A nanobody against a small haloarchaeal zinc finger protein

The target is the small CPxCG-related zinc finger protein of Haladaptatus pallidirubidus, or possibly one domain of it. The site in question is made mostly of loops, with a short stretch of strand and a few helical residues alongside.

Target sequence: MTCPDCGEERLSFVVPSELREDVPGEPISVLLCPHCLQLEPVEDPNTEFTDFTTLSDALPKDEDTAAAMALAAALLSSLALHRQHIDALLDRVEAAGVDPLLVLDRLADDPELEPNFDIESRRRQLLQLRE

Starting nanobody: QVQLVESGGGLVQPGGSLRLSCAASGFSVSDADMAWFRQAPGKEREGVSWLFPEGNIITYVDSVKDRFTISRHNANNTVYLQMNMLKPEDTAIYYCAAEVHYKVGGRPRTDSYWGQGTQVTVSS

Residues are numbered sequentially along each chain, not by an antibody scheme. Every structure and outcome here is a computer's prediction, and nothing has been measured at the bench. Each mutant is built on the best design so far and compared with it. The starting nanobody has no reliable placement on the target, so its residues have no contacts we can name.

1. The first mutant changes the binder's Glu99 to Met and Thr110 to Asn, both in CDR3. Its predicted affinity falls below that of the starting design. It takes away a charge and alters a small polar side chain, but the nanobody still finds no definite position, so the structure offers no explanation.

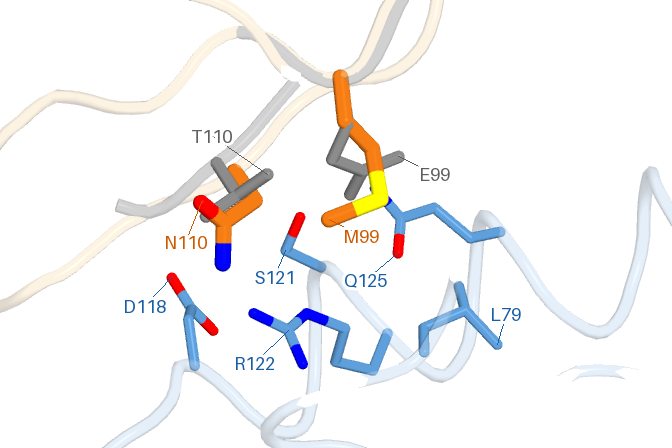
Glu99 to Met and Thr110 to Asn near target Leu79, Asp118 and Arg122, with old side chains gray, new ones orange and target residues blue. These views use one predicted model apiece and draw its polar contacts as dashes; some don't hold up in repeat predictions, and the text doesn't count them.

2. Next, still in CDR3, Thr110 goes to Glu and Ser112 to Tyr. In a word, the prediction is worse. Both side chains grow, but the placement remains too uncertain to say what they meet.

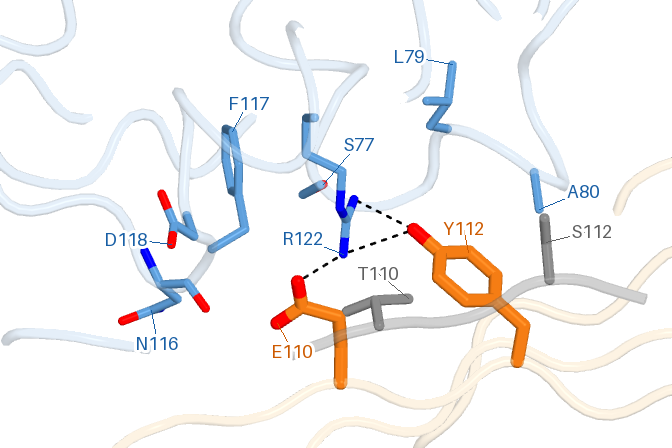
Thr110 to Glu and Ser112 to Tyr, with target Ser77, Leu79, Ala80 and Asn116.

3. This mutant pairs Glu99 to Met with Thr110 to Glu, in effect moving an acid along CDR3. It probably binds more loosely than the starting design, going by the model. Again there are no dependable contacts to interpret.

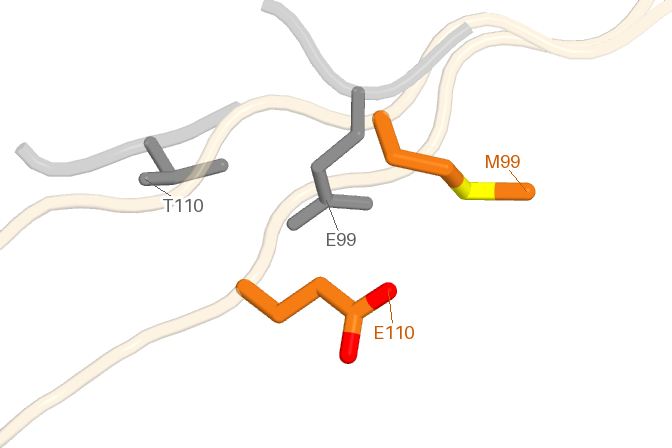
Glu99 to Met and Thr110 to Glu, with no target residue close enough to draw.

4. Here the CDR3 changes are His101 to Tyr and Ser112 to Ile. Introducing them decreases the computed affinity. The added aromatic and aliphatic bulk does not settle the nanobody on the target, and I cannot say which change is responsible.

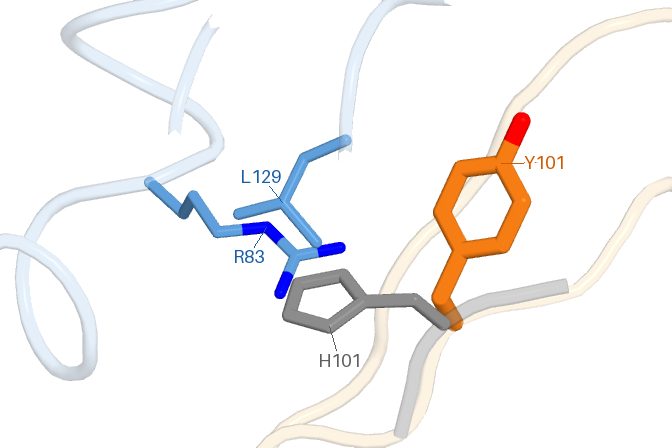
His101 to Tyr, with target Arg83 and Leu129.

5. Now Thr110 goes to Ile and its neighbor Asp111 to Ser. These changes are expected to leave binding about as it is. The docking stays unresolved, and neither change is kept.

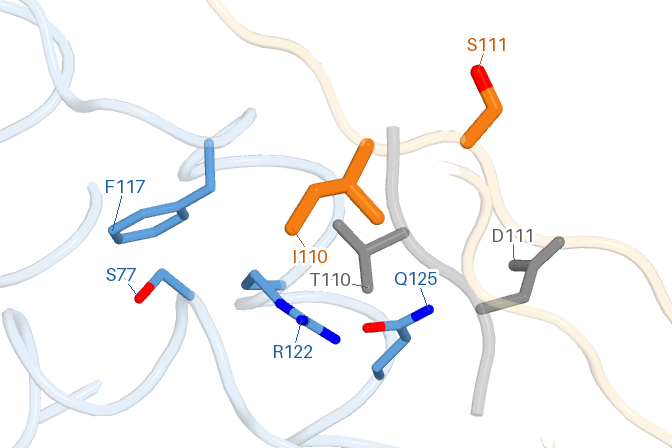
Thr110 to Ile and Asp111 to Ser, with target Ser77, Phe117 and Arg122.

6. This mutant takes Phe52 to Trp in CDR2 and Ser112 to Tyr in CDR3. Modelled affinity is lower than for the starting design, which remains the best design so far. The two larger rings have no identifiable partners, so the cause is unclear.

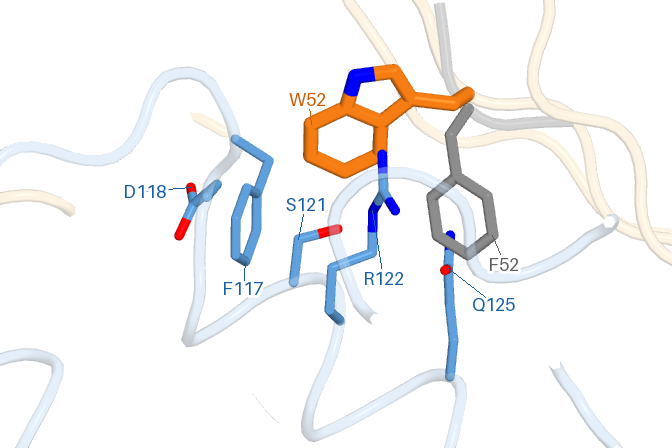
Phe52 to Trp, with target Phe117, Asp118 and Arg122.

7. The changes here are Ala32 to Val in CDR1 and Glu54 to Thr in CDR2. I would sum up the prediction as better, and both are carried forward. The nanobody now has a well-defined pose, in which Thr54 lies against the target's Pro4 and Glu40 and hydrogen bonds to Glu40. A glutamate here would face another acid, so swapping it for a small hydrogen bond donor plausibly turns repulsion into attraction. Val32 makes no consistent contact with the target, though it could help indirectly.

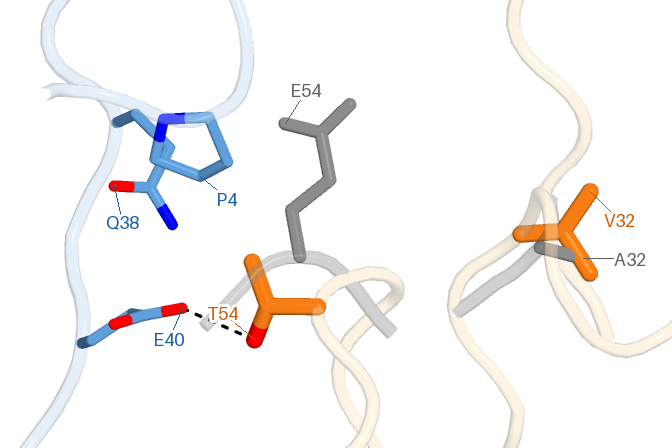
Glu54 to Thr and Ala32 to Val, with target Pro4, Gln38 and Glu40.

8. This mutant returns Thr54 to Glu and changes Val104 to Arg in CDR3. Thr54 holds those contacts with target Pro4 and Glu40, while Val104 has no regular partner. The model points to much looser binding than the best design so far, and the defined pose disappears. That fits the idea that an acid is unwelcome beside the target's Glu40, although Arg104 may share the blame.

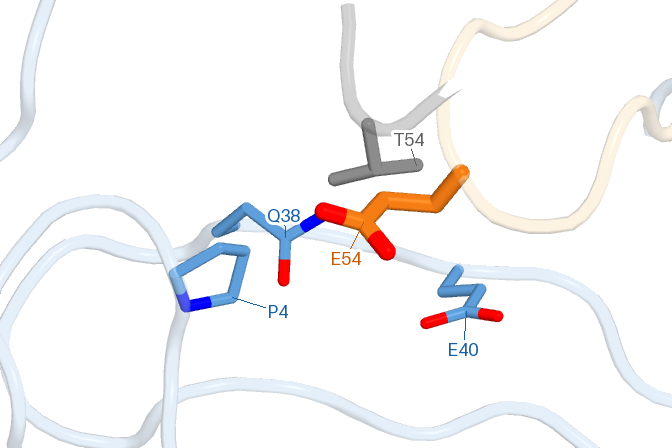
Thr54 to Glu, with target Pro4, Gln38 and Glu40.

9. Both changes now fall in CDR2: Phe52 to Met and Thr59 to Tyr. Phe52 rests on the target's Pro41, and Thr59 on its Pro24 and Gly25. Introducing the pair sharply decreases predicted affinity, and the nanobody can no longer be placed reliably. Proline rings make good partners for an aromatic face, which methionine lacks, and tyrosine may be too large to sit so near the target's backbone. Either could account for the loss.

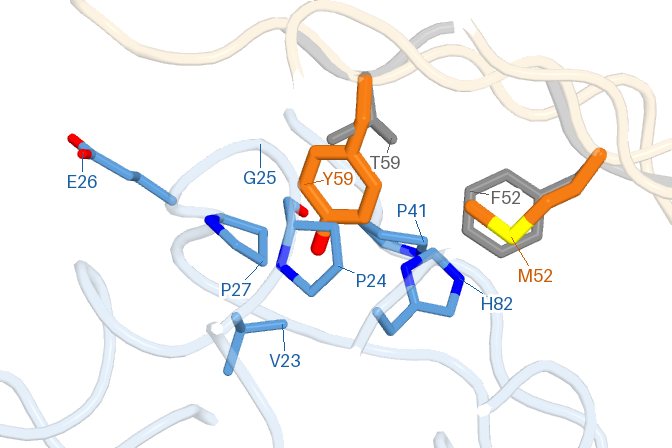
Thr59 to Tyr and Phe52 to Met, with target Pro24, Gly25, Glu26 and Pro41.

10. Next come Met34 to His in CDR1 and His101 to Lys in CDR3. Met34 only grazes the target's Leu81, whereas His101 lies against its Ser77 and hydrogen bonds to that residue's backbone. The changes are expected to lower binding, and the pose becomes uncertain. A flexible lysine may not reproduce the fit of the histidine ring. Position 34 also usually points into a nanobody's core, where a polar side chain could disturb the fold.

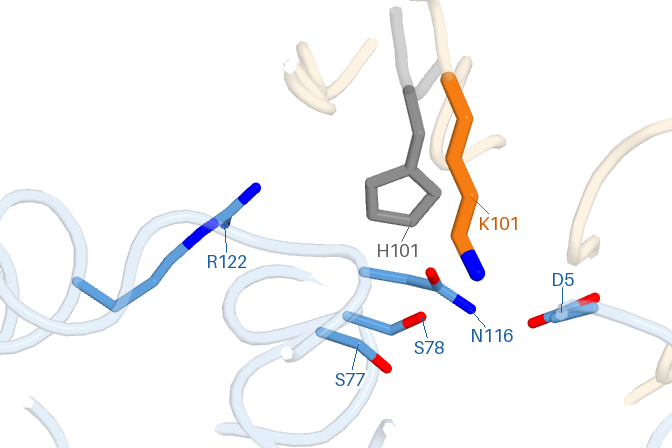
His101 to Lys, with target Asp5, Ser77, Ser78 and Asn116.

11. This mutant changes Asp33 to Glu in CDR1 and Ser112 to Glu in CDR3. Asp33 touches and hydrogen bonds to the target's Ser78, and Ser112 just brushes its Ala80. Predicted affinity rises greatly over the best design so far, and both glutamates stay. Glu33 reaches target Leu81 and His82, hydrogen bonding to the histidine. Glu112 lies along target Ser78 and Ala80 and hydrogen bonds to the backbone of Leu79, Ala80 and Leu81. A run of backbone NH groups is a natural cradle for a carboxylate, and serine is probably too short to reach it. The whole pose shifts too: binder Trp50 moves from target His82 to Gln84, Phe52 picks up Gly25 and Ile57 picks up Val42. Binder Thr59 gives up target Pro24, and Glu99 loses a bond to the Ala80 backbone. With so much moving, I would not credit either glutamate alone.

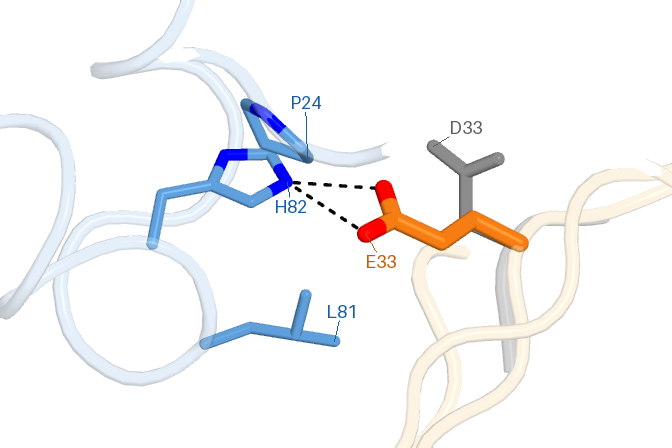
Asp33 to Glu, with target Pro24, Leu81 and His82.

12. Here Glu99 goes to Asp and Glu112 back to Ser. Glu99 hydrogen bonds to the target's Ser77 and Ser78, while Glu112 grips the backbone from Leu79 to Leu81. The computed verdict is far worse. Asp99 keeps target Ser78 and touches Leu81 but loses Ser77, and Ser112 is left skimming Ala80. The pose shifts, so that binder Gly47 and Trp50 let go of target Gln84 and binder Asp62 comes near the like-charged Glu26. The likely reading is that reach matters at one or both shortened positions.

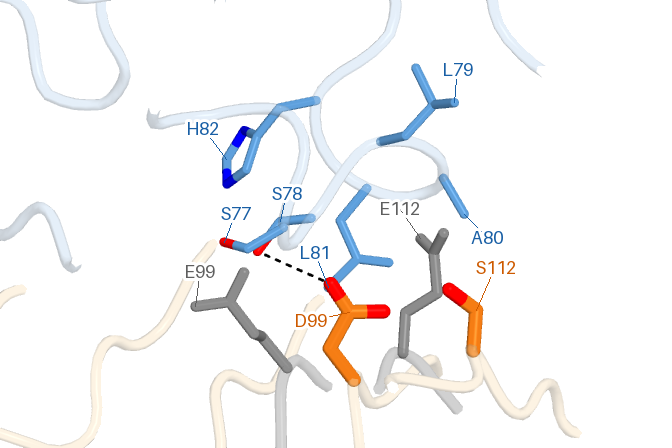
Glu99 to Asp and Glu112 to Ser, with the target's Ser77 to His82 segment.

13. This mutant changes Pro108 to Thr and Thr110 to Ile, in CDR3. Pro108 sits on the target's Asp5 and Cys6. Thr110 hydrogen bonds to the backbone of target Ser77, touches Asn116 and pairs with it backbone to backbone. Binding is probably tighter in the model, and both changes join the best design so far. Thr108 hydrogen bonds to the backbone of target Asp5 and contacts both Asp5 and Asn116, while binder Lys103 gains its own bond to that backbone. Ile110 gives up the hydrogen bonds and packs against target Ser77 and Asn116. Unlike proline, threonine can donate a hydrogen bond, which may explain the gain. Ile110 brings no net benefit alongside Ser111 in mutant 5, but that design has no settled pose, so its share here remains open.

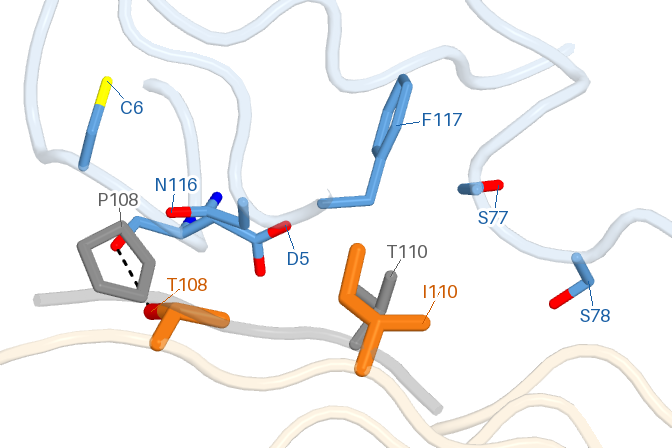
Thr110 to Ile and Pro108 to Thr, with target Asp5, Cys6, Ser77 and Asn116.

14. Now His101 goes to Glu and Ile110 to Pro. In the current pose, His101 touches and hydrogen bonds to the target's Asp5, and Ile110 lies against its Ser77 and Asn116. Introducing these changes greatly decreases modelled affinity. Both new residues meet target Arg122 instead, Glu101 through a salt bridge. The pose shifts, pulling binder Thr54 off target Glu40 and Ile57 off Pro41. An acid at 101 may be repelled by the target's Asp5, and proline may distort CDR3. Either way, the new salt bridge does not appear to repay what is lost elsewhere.

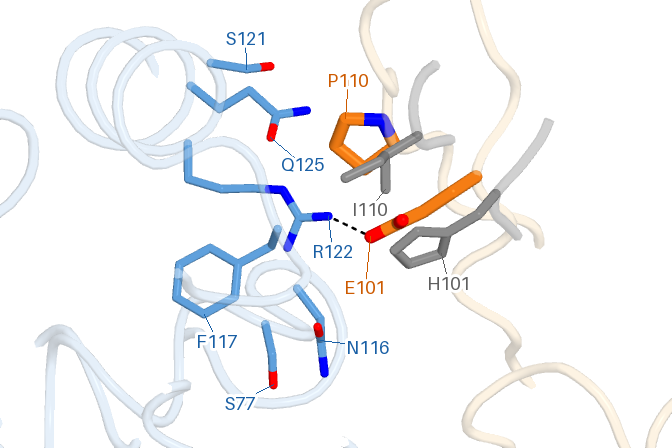
Ile110 to Pro and His101 to Glu, with target Ser77, Asn116 and Arg122.

15. In CDR2, Phe52 goes to Leu and Thr59 to Lys. Phe52 by now covers the target's Pro24, Gly25 and Pro41, while Thr59 contacts its Gly25 and Glu26 and hydrogen bonds to the Gly25 backbone. The pair is expected to lower binding severely, and no trustworthy pose survives. Lysine might seem a good match for target Glu26, but as in mutant 9, I suspect this surface needs a flat ring at 52, a compact residue at 59, or both.

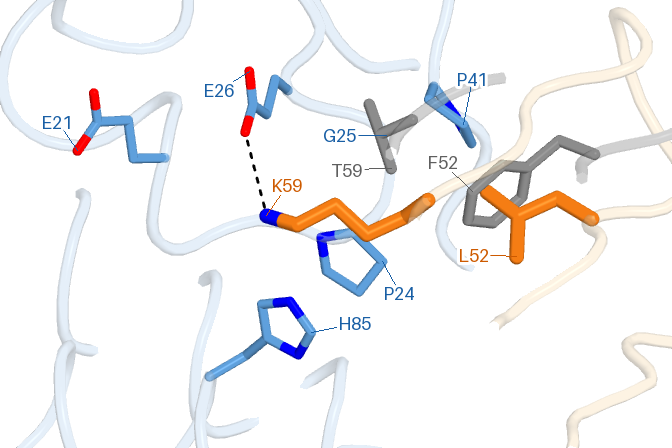
Phe52 to Leu and Thr59 to Lys, with target Pro24, Gly25, Glu26 and Pro41.

16. This mutant changes Glu99 to Asp and returns Thr108 to Pro. Glu99 bonds to the target's Ser77 and Ser78, and Thr108 spans its Asp5 and Asn116. Predicted affinity drops far below the best design so far. Asp99 again keeps target Ser78 but not Ser77, and Pro108 touches only Asn116. Binder His101 stops packing against target Asp5, Thr59 leaves Glu26, and Trp50 slips from Gln84 to His82. Both mutants with Asp99 fare badly, which suggests the extra methylene of glutamate matters, though each also undoes an earlier change.

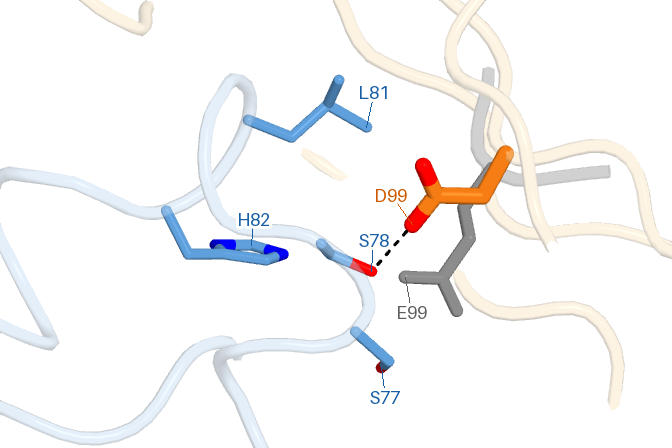
Glu99 to Asp, with target Ser77, Ser78, Leu81 and His82.

The best design overall is mutant 13, which carries Val32, Glu33, Thr54, Thr108, Ile110 and Glu112. It is predicted to bind far better than the starting nanobody, with a confidently modelled interface.

Final nanobody: QVQLVESGGGLVQPGGSLRLSCAASGFSVSDVEMAWFRQAPGKEREGVSWLFPTGNIITYVDSVKDRFTISRHNANNTVYLQMNMLKPEDTAIYYCAAEVHYKVGGRTRIDEYWGQGTQVTVSS

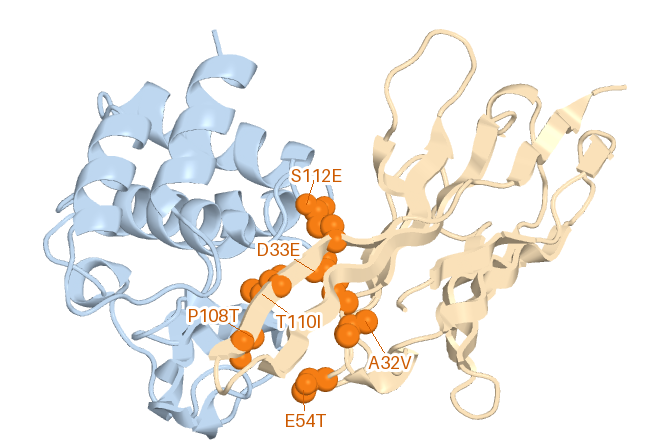
The whole final complex, with the target pale blue, the binder pale orange and the side chains that differ from the start as orange spheres.

So what does this target want? The changes all come in pairs, so single positions are inferences, but the predictions favor long acidic side chains around the target's Ser77 to His82 segment. Binder Glu99 takes the two serines, Glu112 the backbone of Leu79 to Leu81, and Glu33 takes His82. The nanobody's framework adds nonpolar support, with Phe37 and Trp114 against target Leu81, while binder Gly47 and Trp50 hold target Gln84.

In CDR2 the predictions favor an aromatic Phe52 over the target's Pro24, Gly25 and Pro41, with Ile57 packing along the neighboring strand. Small hydroxyl side chains suit binder positions 54 and 59, bonding to target Glu40 and the Gly25 backbone. In CDR3 they favor hydrogen bond donors toward target Asp5, supplied by His101, Lys103 and Thr108, with Ile110 resting between target Ser77 and Asn116.

The predictions argue against acids at binder positions 54 and 101, where they would face target carboxylates, and against shortening the glutamates at 99 and 112. They also disfavor proline at 108 or 110, and giving up the ring at 52 while enlarging position 59.